Biochemist: The target is the CCA tRNA nucleotidyltransferase from Cytophagales.

Target sequence: MLKTIPEILNKLPGYSIFLKGVLTFKNQEYYIAGGAIRDLILNKSSNIKDIDIFVTQDIYDEVYFEKFVHYLNEFGKVEYGPYGSPRWFPNKGNLFYYDIVPYYKFNVGLGIENNINKILNQFDFTANAIAYDIKNNILLDPIDGIKDINNKILKAVRLDFPDSYISDKIKLSRLSALWFRFMHYSSKLNFVIEPLTLSWIKQNAHRIKELSTFEKYFFSPTINEDLLAVIEN

Starting nanobody, numbered sequentially along the chain: QVQLVESGGGLVQAGGTLKLSCAASGSISDFNSLAWYRQAPGKQRELVASITSDGRTSYADSVKGRFTISKDNAENTLYLRMNSLKPEDTAVYYCKAYIRYLLMKRDYWGQGTQVTVSS

Here is the predicted structure of the unmutated complex.
Amino acid sequence: MLKTIPEILNKLPGYSIFLKGVLTFKNQEYYIAGGAIRDLILNKSSNIKDIDIFVTQDIYDEVYFEKFVHYLNEFGKVEYGPYGSPRWFPNKGNLFYYDIVPYYKFNVGLGIENNINKILNQFDFTANAIAYDIKNNILLDPIDGIKDINNKILKAVRLDFPDSYISDKIKLSRLSALWFRFMHYSSKLNFVIEPLTLSWIKQNAHRIKELSTFEKYFFSPTINEDLLAVIEN
Amino acid sequence: QVQLVESGGGLVQAGGTLKLSCAASGSISDFNSLAWYRQAPGKQRELVASITSDGRTSYADSVKGRFTISKDNAENTLYLRMNSLKPEDTAVYYCKAYIRYLLMKRDYWGQGTQVTVSS
Repeated sequence: MLKTIPEILNKLPGYSIFLKGVLTFKNQEYYIAGGAIRDLILNKSSNIKDIDIFVTQDIYDEVYFEKFVHYLNEFGKVEYGPYGSPRWFPNKGNLFYYDIVPYYKFNVGLGIENNINKILNQFDFTANAIAYDIKNNILLDPIDGIKDINNKILKAVRLDFPDSYISDKIKLSRLSALWFRFMHYSSKLNFVIEPLTLSWIKQNAHRIKELSTFEKYFFSPTINEDLLAVIEN
Repeated sequence: QVQLVESGGGLVQAGGTLKLSCAASGSISDFNSLAWYRQAPGKQRELVASITSDGRTSYADSVKGRFTISKDNAENTLYLRMNSLKPEDTAVYYCKAYIRYLLMKRDYWGQGTQVTVSS
């Protein structure tokens, strides 16, 4: 597995240029995490349409991070503001992109963490909570997400997020956003929902009332009829 | 779902000016960024200009100094003022909105408005 990950990644648009940047700007750490790693493990790397890159630093240094982003912009185009999470498009006009998330821009209501294992512990489900350490060629799986991928299990990483609005402007509960993601991805991936996660989904069925708000900001979730039947009990 | 509707396109002579508008069905202040893209016949779509939620802007090299992106949060409208237009600017122009929370990210696209610059 670890020997084949670099070979697969090298086939992605712009990865060789990205890797040169990683190896030039060594005073921070770079991780691929989320859907791209999940799809790679599922042997569905052709489904990868974007890559989430998490960047951590021992000491906060936004100027150093911006030097890396400016390097990427020289070899493609970055859609960003000075303090936003940049998206790097290696080919002008191509929809494939690298979403570069500095640790201080990843806050899901539990605060900011500069450690990848703690960042993964704030993800939605275990199959998404896997990281590839680019510099060291190490696959990090602190929450047994690979086991759950292999068994096709949707299991929550945690369920203790604040039940408050995402923001003053996005009046959707954090737990409701999570609820809709569980409904959607269990259906989309055809994963069986782990029992404690399923119990939480049933206890939170009232959140379906926020569907129009979720759709306003994000997407229309796919929900299989079998799952609807279970919720209605 | 957010709907984006572009307007203000048309035919203009080289050296002319146009102002494109993009009306949103929801609050544009909710988005991480808004952008204009363009696509000429037979070519790949390209980023023209972007603006973040806090008002910072970025431009493609080919339009820098000639185009200005702006937004009006009260009117939920994104603008592109295009000065010193060239035939090379002929394209369909698309409005785009981007939102992100956790691992959720969504691009919303308008249907486009045609801009034609005659020599």

All structures and outcomes here are computed predictions rather than laboratory measurements.

What does L103V, in the nanobody's CDR3, do?

Structural biologist: It is computed to be unfavorable. Valine is shorter than leucine and branches closer to the backbone, but neither design is placed reliably on the target, so contacts cannot explain the difference. The start remains the running best.

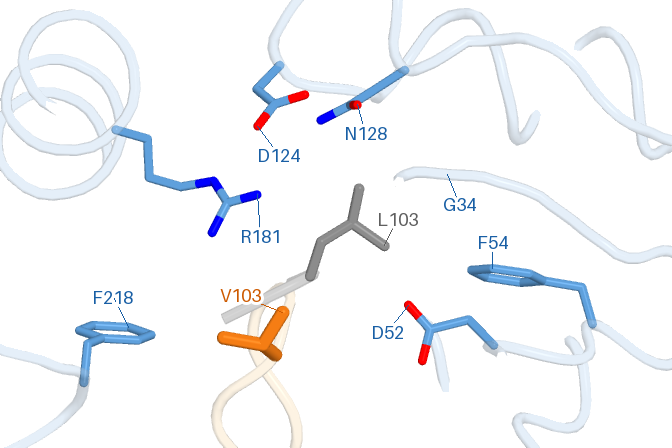
L103V near target Asp124, Asn128 and Arg181, with the old side chain gray, the new one orange and target residues blue. Here and below, any dashes link polar atoms that lie close in one sampled model; the text goes by what most predictions agree on, which may be fewer bonds.

Biochemist: What about D107N, also in CDR3?

Structural biologist: This replacement is computed to be unfavorable too, and is dropped. It removes a negative charge while keeping roughly the same shape. The binding arrangement stays uncertain, leaving the cause open.

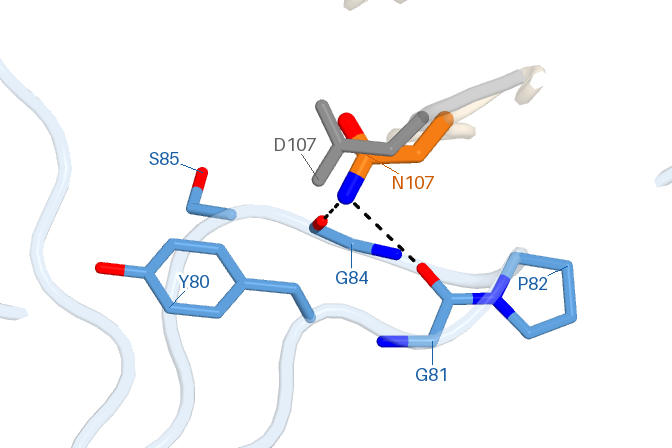
D107N near target Tyr80, Pro82 and Ser85, with the old binder overlaid on the new pose.

Biochemist: And S33G in CDR1, with R100L and K105R in CDR3?

Structural biologist: Together they are computed to be unfavorable, so none is kept. The mutant loses a hydroxyl and a positive charge, and trades an amine for a guanidinium. With no dependable interface to inspect, I cannot single out one replacement.

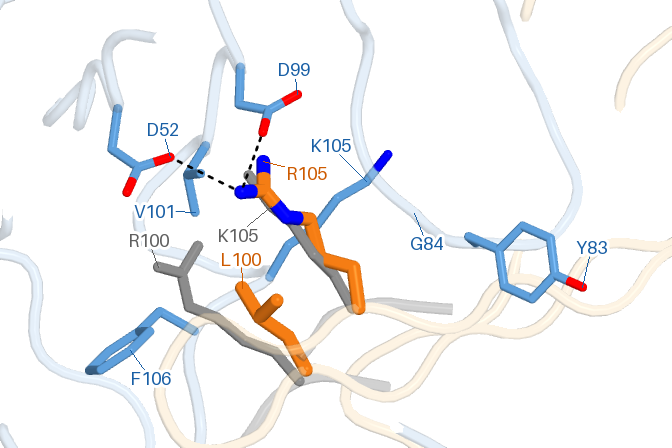
R100L and K105R near target Asp52, Asp99 and Val101, with the old binder overlaid on the new pose.

Biochemist: How do I99W, M104I and D107Y fare in CDR3?

Structural biologist: Against the start, this mutant is computed to be unfavorable and is set aside. It adds two aromatic side chains and a branched one, but the extra nonpolar surface brings no well-defined complex.

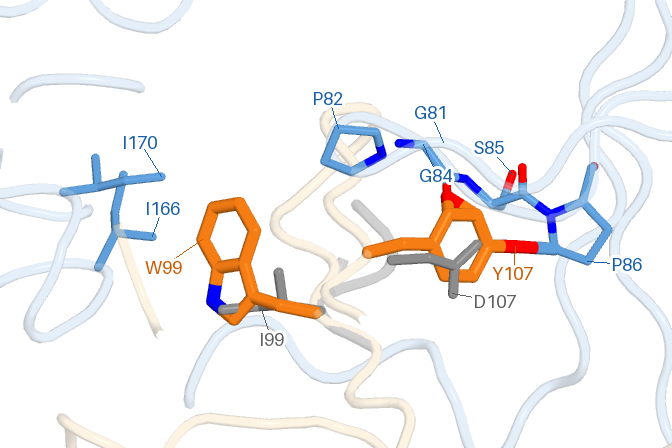
I99W and D107Y near target Pro82, Ile166 and Ile170, with the old binder overlaid on the new pose.

Biochemist: What happens with S33M in CDR1, plus L102Y and M104Q in CDR3?

Structural biologist: The computed effect is unfavorable, and the start stays. Binder positions 33 and 102 grow while 104 turns polar. Where these side chains would meet the target remains unclear.

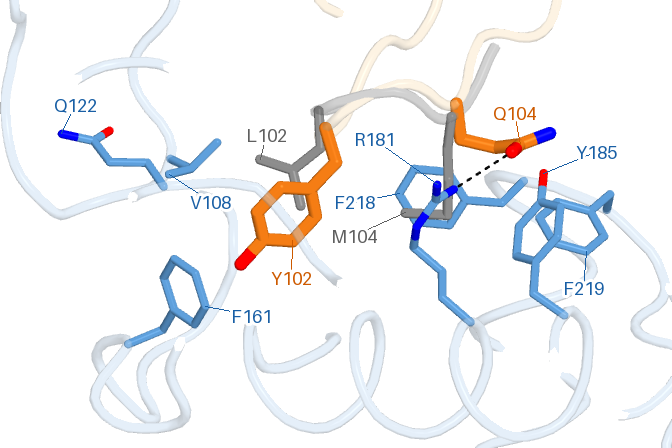
L102Y and M104Q near target Val108, Arg181, Phe218 and Phe219.

Biochemist: And R106F alone, in CDR3?

Structural biologist: That is also computed to be unfavorable and is discarded. A flexible, charged hydrogen-bond donor becomes a nonpolar ring, but neither version has contacts trustworthy enough to supply a reason.

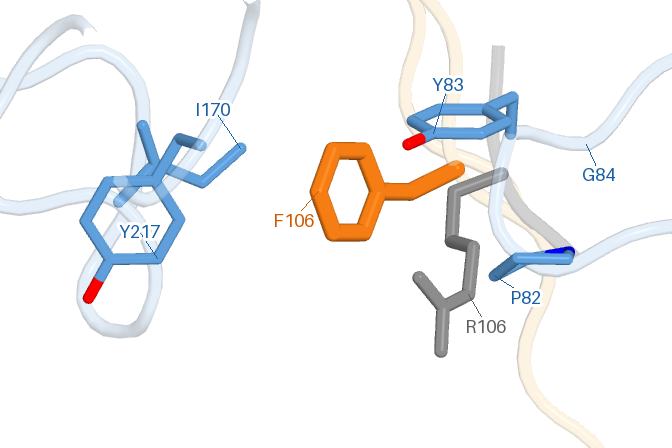
R106F near target Tyr83, Ile170 and Tyr217, with the old binder overlaid on the new pose.

Biochemist: What about D30Y in CDR1, with Y98F and L102G in CDR3?

Structural biologist: This mutant is computed to be favorable and becomes the running best. The nanobody now takes a well-defined position. Its Tyr30 rests against target Lys169 and Tyr217, its Phe98 lies against target Arg87, and its Gly102 grazes target Phe106 and Val108. Tyrosine may offer a better packing surface than aspartate, and glycine may let CDR3 bend into place, but their contributions are not separated.

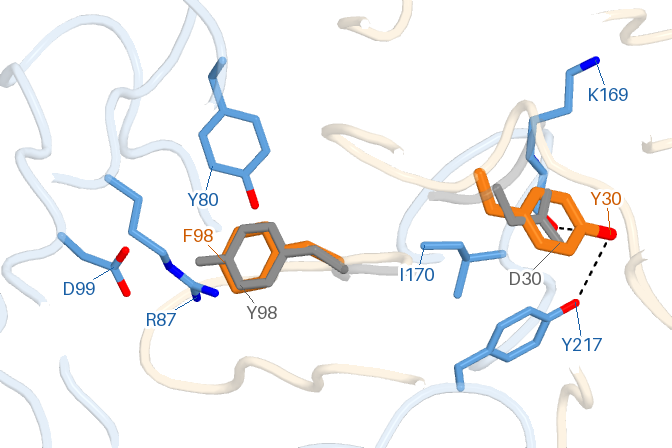
D30Y and Y98F near target Arg87, Lys169 and Tyr217.

Biochemist: On that background, what does Y101F in CDR3 do?

Structural biologist: It is computed to be about neutral, so Tyr101 stays. Either ring nestles among target Val108, Ile166, Arg174 and Phe218, but phenylalanine loses the hydrogen bond to the Val108 backbone. Elsewhere, binder Arg56 gains contact with target Tyr80, binder Met104 meets target Ala177, and binder Ser58 hydrogen-bonds to the backbone of target Val78. The hydroxyl may matter little, or these gains may offset its loss.

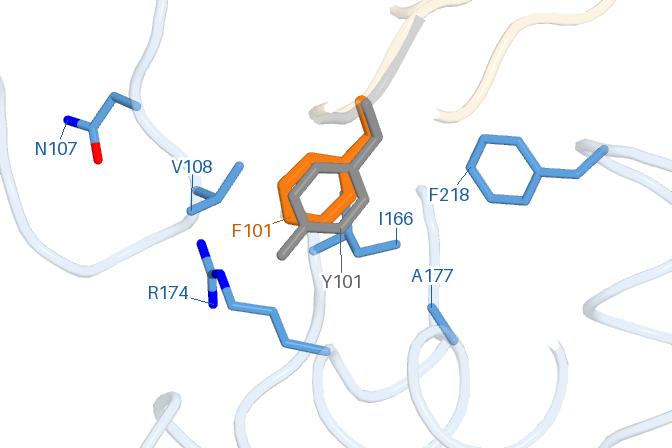
Y101F among target Val108, Ile166, Arg174 and Phe218.

Biochemist: And Y101Q at the same position?

Structural biologist: Glutamine is computed to be strongly unfavorable and is not kept. The complex loses its clear arrangement. Glutamine can form hydrogen bonds but lacks a broad nonpolar face. Since phenylalanine is tolerated, the ring is probably what this largely hydrophobic pocket needs.

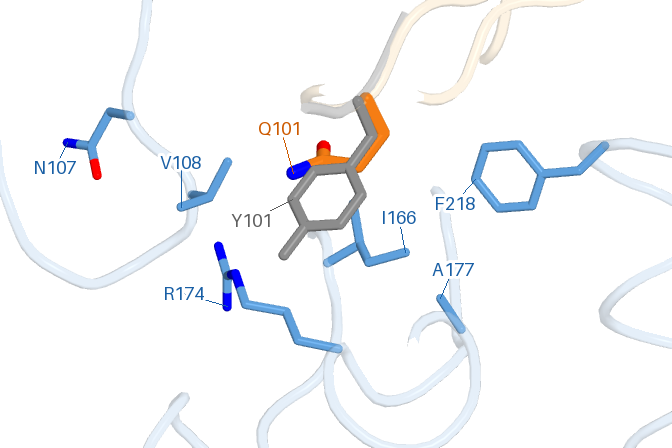
Y101Q among target Val108, Ile166, Arg174 and Phe218.

Biochemist: How does R106W in CDR3 compare with the running best?

Structural biologist: The computed outcome is strongly unfavorable, so Arg106 remains. The arginine lies against target Phe218 and hydrogen-bonds to its backbone, whereas the mutant cannot be placed reliably. A rigid, bulky indole probably cannot reproduce arginine's reach to the backbone at this helix end.

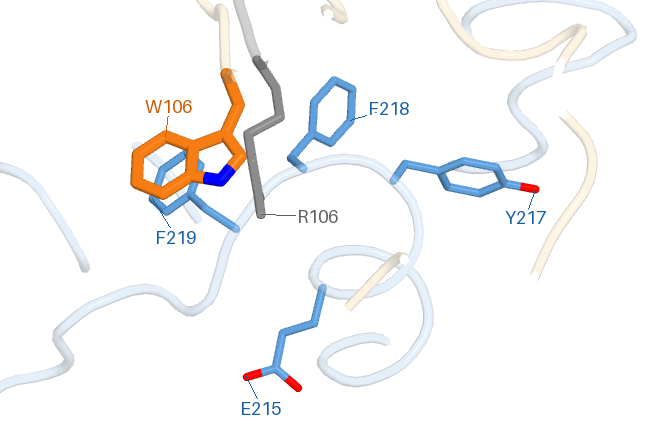
R106W near target Glu215, Tyr217, Phe218 and Phe219.

Biochemist: What about Y108M, at the end of CDR3?

Structural biologist: It is computed to be favorable and joins the running best. Binder Tyr108 hydrogen-bonds to the backbone of target Lys216 and Tyr217, while methionine only brushes Lys216. Those contacts do not explain the gain, though a slimmer, flexible side chain might give its neighbors room to settle.

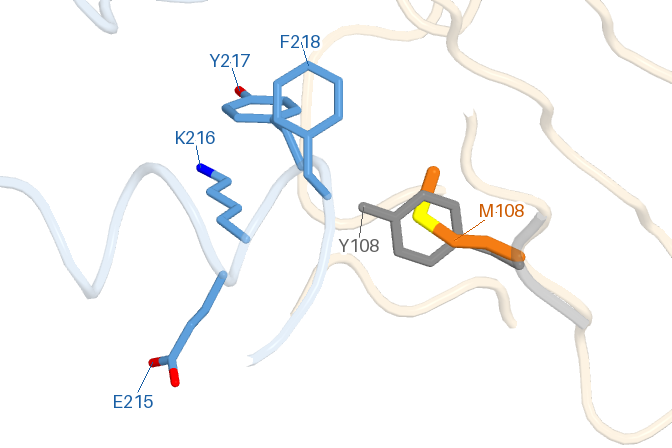
Y108M near target Lys216 and Tyr217.

Biochemist: And F98Y, which restores the starting residue in CDR3?

Structural biologist: This replacement is computed to be strongly favorable and is carried forward. Phenylalanine contacts target Arg87, while tyrosine also reaches target Tyr80 and Ser85. Its hydroxyl plausibly suits this partly polar surface, although no hydrogen bond from it is evident.

The interface shifts elsewhere too. Binder Ser25 and Ser27 gain backbone hydrogen bonds to target Lys216 and Tyr217, respectively, and binder Tyr30 gains contact with target Ile166. Binder Gln44 leaves target Gly93, and binder Thr52 leaves target Tyr80. The earlier triple mutant therefore probably owes its gain to D30Y, L102G or both.

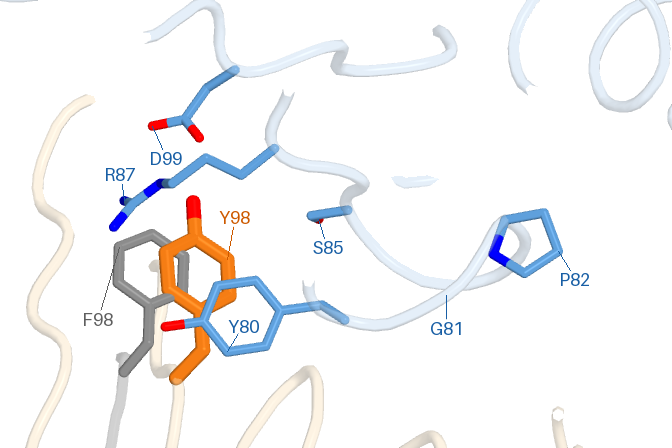
F98Y near target Tyr80, Ser85 and Arg87.

Biochemist: What does R100D do in CDR3?

Structural biologist: Reversing that charge is computed to be strongly unfavorable, and Arg100 stays. The arginine forms salt bridges with Asp52 and Asp99 on the target's strands, while the mutant has no dependable binding arrangement. Aspartate would forfeit those bridges and probably be repelled by the acidic patch.

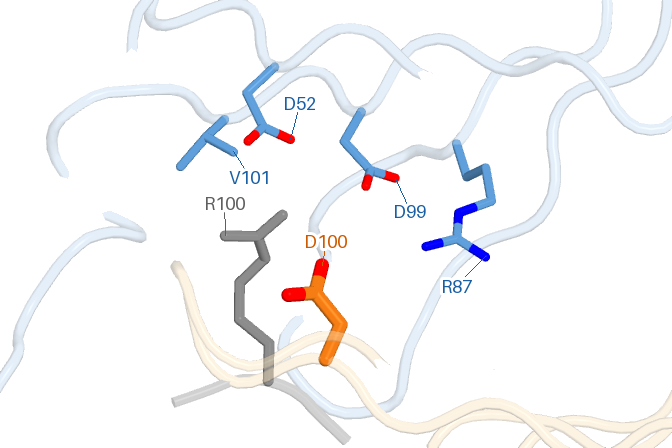
R100D near target Asp52, Arg87 and Asp99.

Biochemist: And Y30F in CDR1, S50T in CDR2 and K105R in CDR3 together?

Structural biologist: The combination is computed to be unfavorable, leaving the running best unchanged. Binder Phe30 keeps tyrosine's contacts with target Ile166, Ser167 and Ile170 and adds Phe218. Binder Thr50 loses serine's contact with target Tyr80. Binder Arg105 keeps lysine's salt bridges to target Asp50, Asp52 and Asp99, still sits near the positive target Arg87, and adds a hydrogen bond to target Tyr97.

Elsewhere, binder Arg100 gains contact with target Val101, but binder Phe31 leaves target Tyr217 and binder Arg106 loses its hydrogen bond to the backbone of target Lys216. The losses may outweigh the gains, though no single replacement can be blamed.

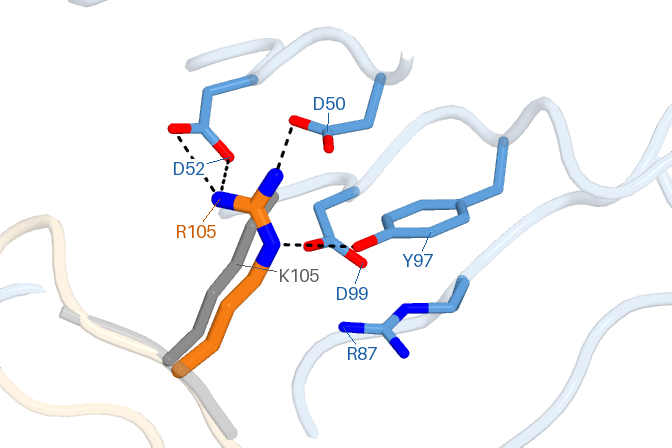
K105R near target Asp50, Asp52, Arg87, Tyr97 and Asp99.

Biochemist: Which design is best overall?

Structural biologist: The one carrying D30Y, L102G and Y108M, with Tyr98 restored. It is computed to be far more favorable than the start, and its interface is predicted with confidence.

Its sequence: QVQLVESGGGLVQAGGTLKLSCAASGSISYFNSLAWYRQAPGKQRELVASITSDGRTSYADSVKGRFTISKDNAENTLYLRMNSLKPEDTAVYYCKAYIRYGLMKRDMWGQGTQVTVSS

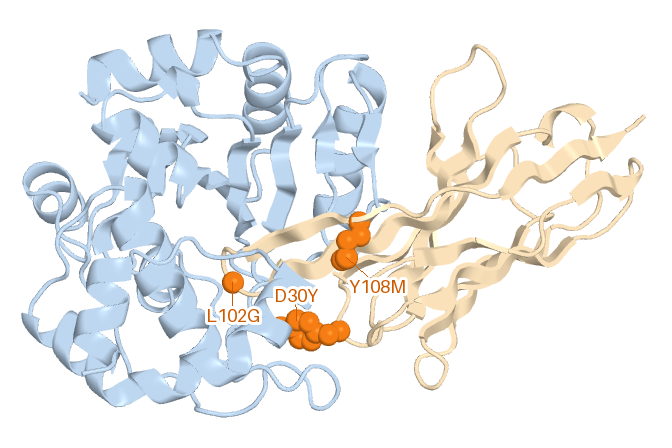
The whole final complex, with the target pale blue, the binder pale orange and the side chains that differ from the start as orange spheres.

Biochemist: So what does this target want from a binder?

Structural biologist: The predictions favor a CDR3 that combines positive charge with aromatic packing. Binder Arg100 and Lys105 meet the acidic patch formed by target Asp50, Asp52 and Asp99, while binder Arg106 hydrogen-bonds to the backbone of target Glu215, Lys216 and Phe218. Binder position 101 favors a ring, either tyrosine or phenylalanine, whereas 98 clearly prefers tyrosine.

The favored design also has Tyr30 against the target loop bearing Ile166 and Ile170, and glycine at binder position 102, though their effects are not isolated. At binder position 108, methionine is preferred to tyrosine.

Other support is inferred from the modelled contacts. Binder Ile99 and Met104 cover the aromatic patch around target Phe218, and binder Leu103 meets target Phe123 and Asn128. Salt bridges join binder Arg56 to target Glu62 and Glu66, binder Lys96 to target Glu79, and binder Asp107 to target Arg87.

In the binder, the predictions argue most strongly against aspartate at 100, glutamine at 101 and tryptophan at 106, and extra contacts alone do not guarantee a more favorable design.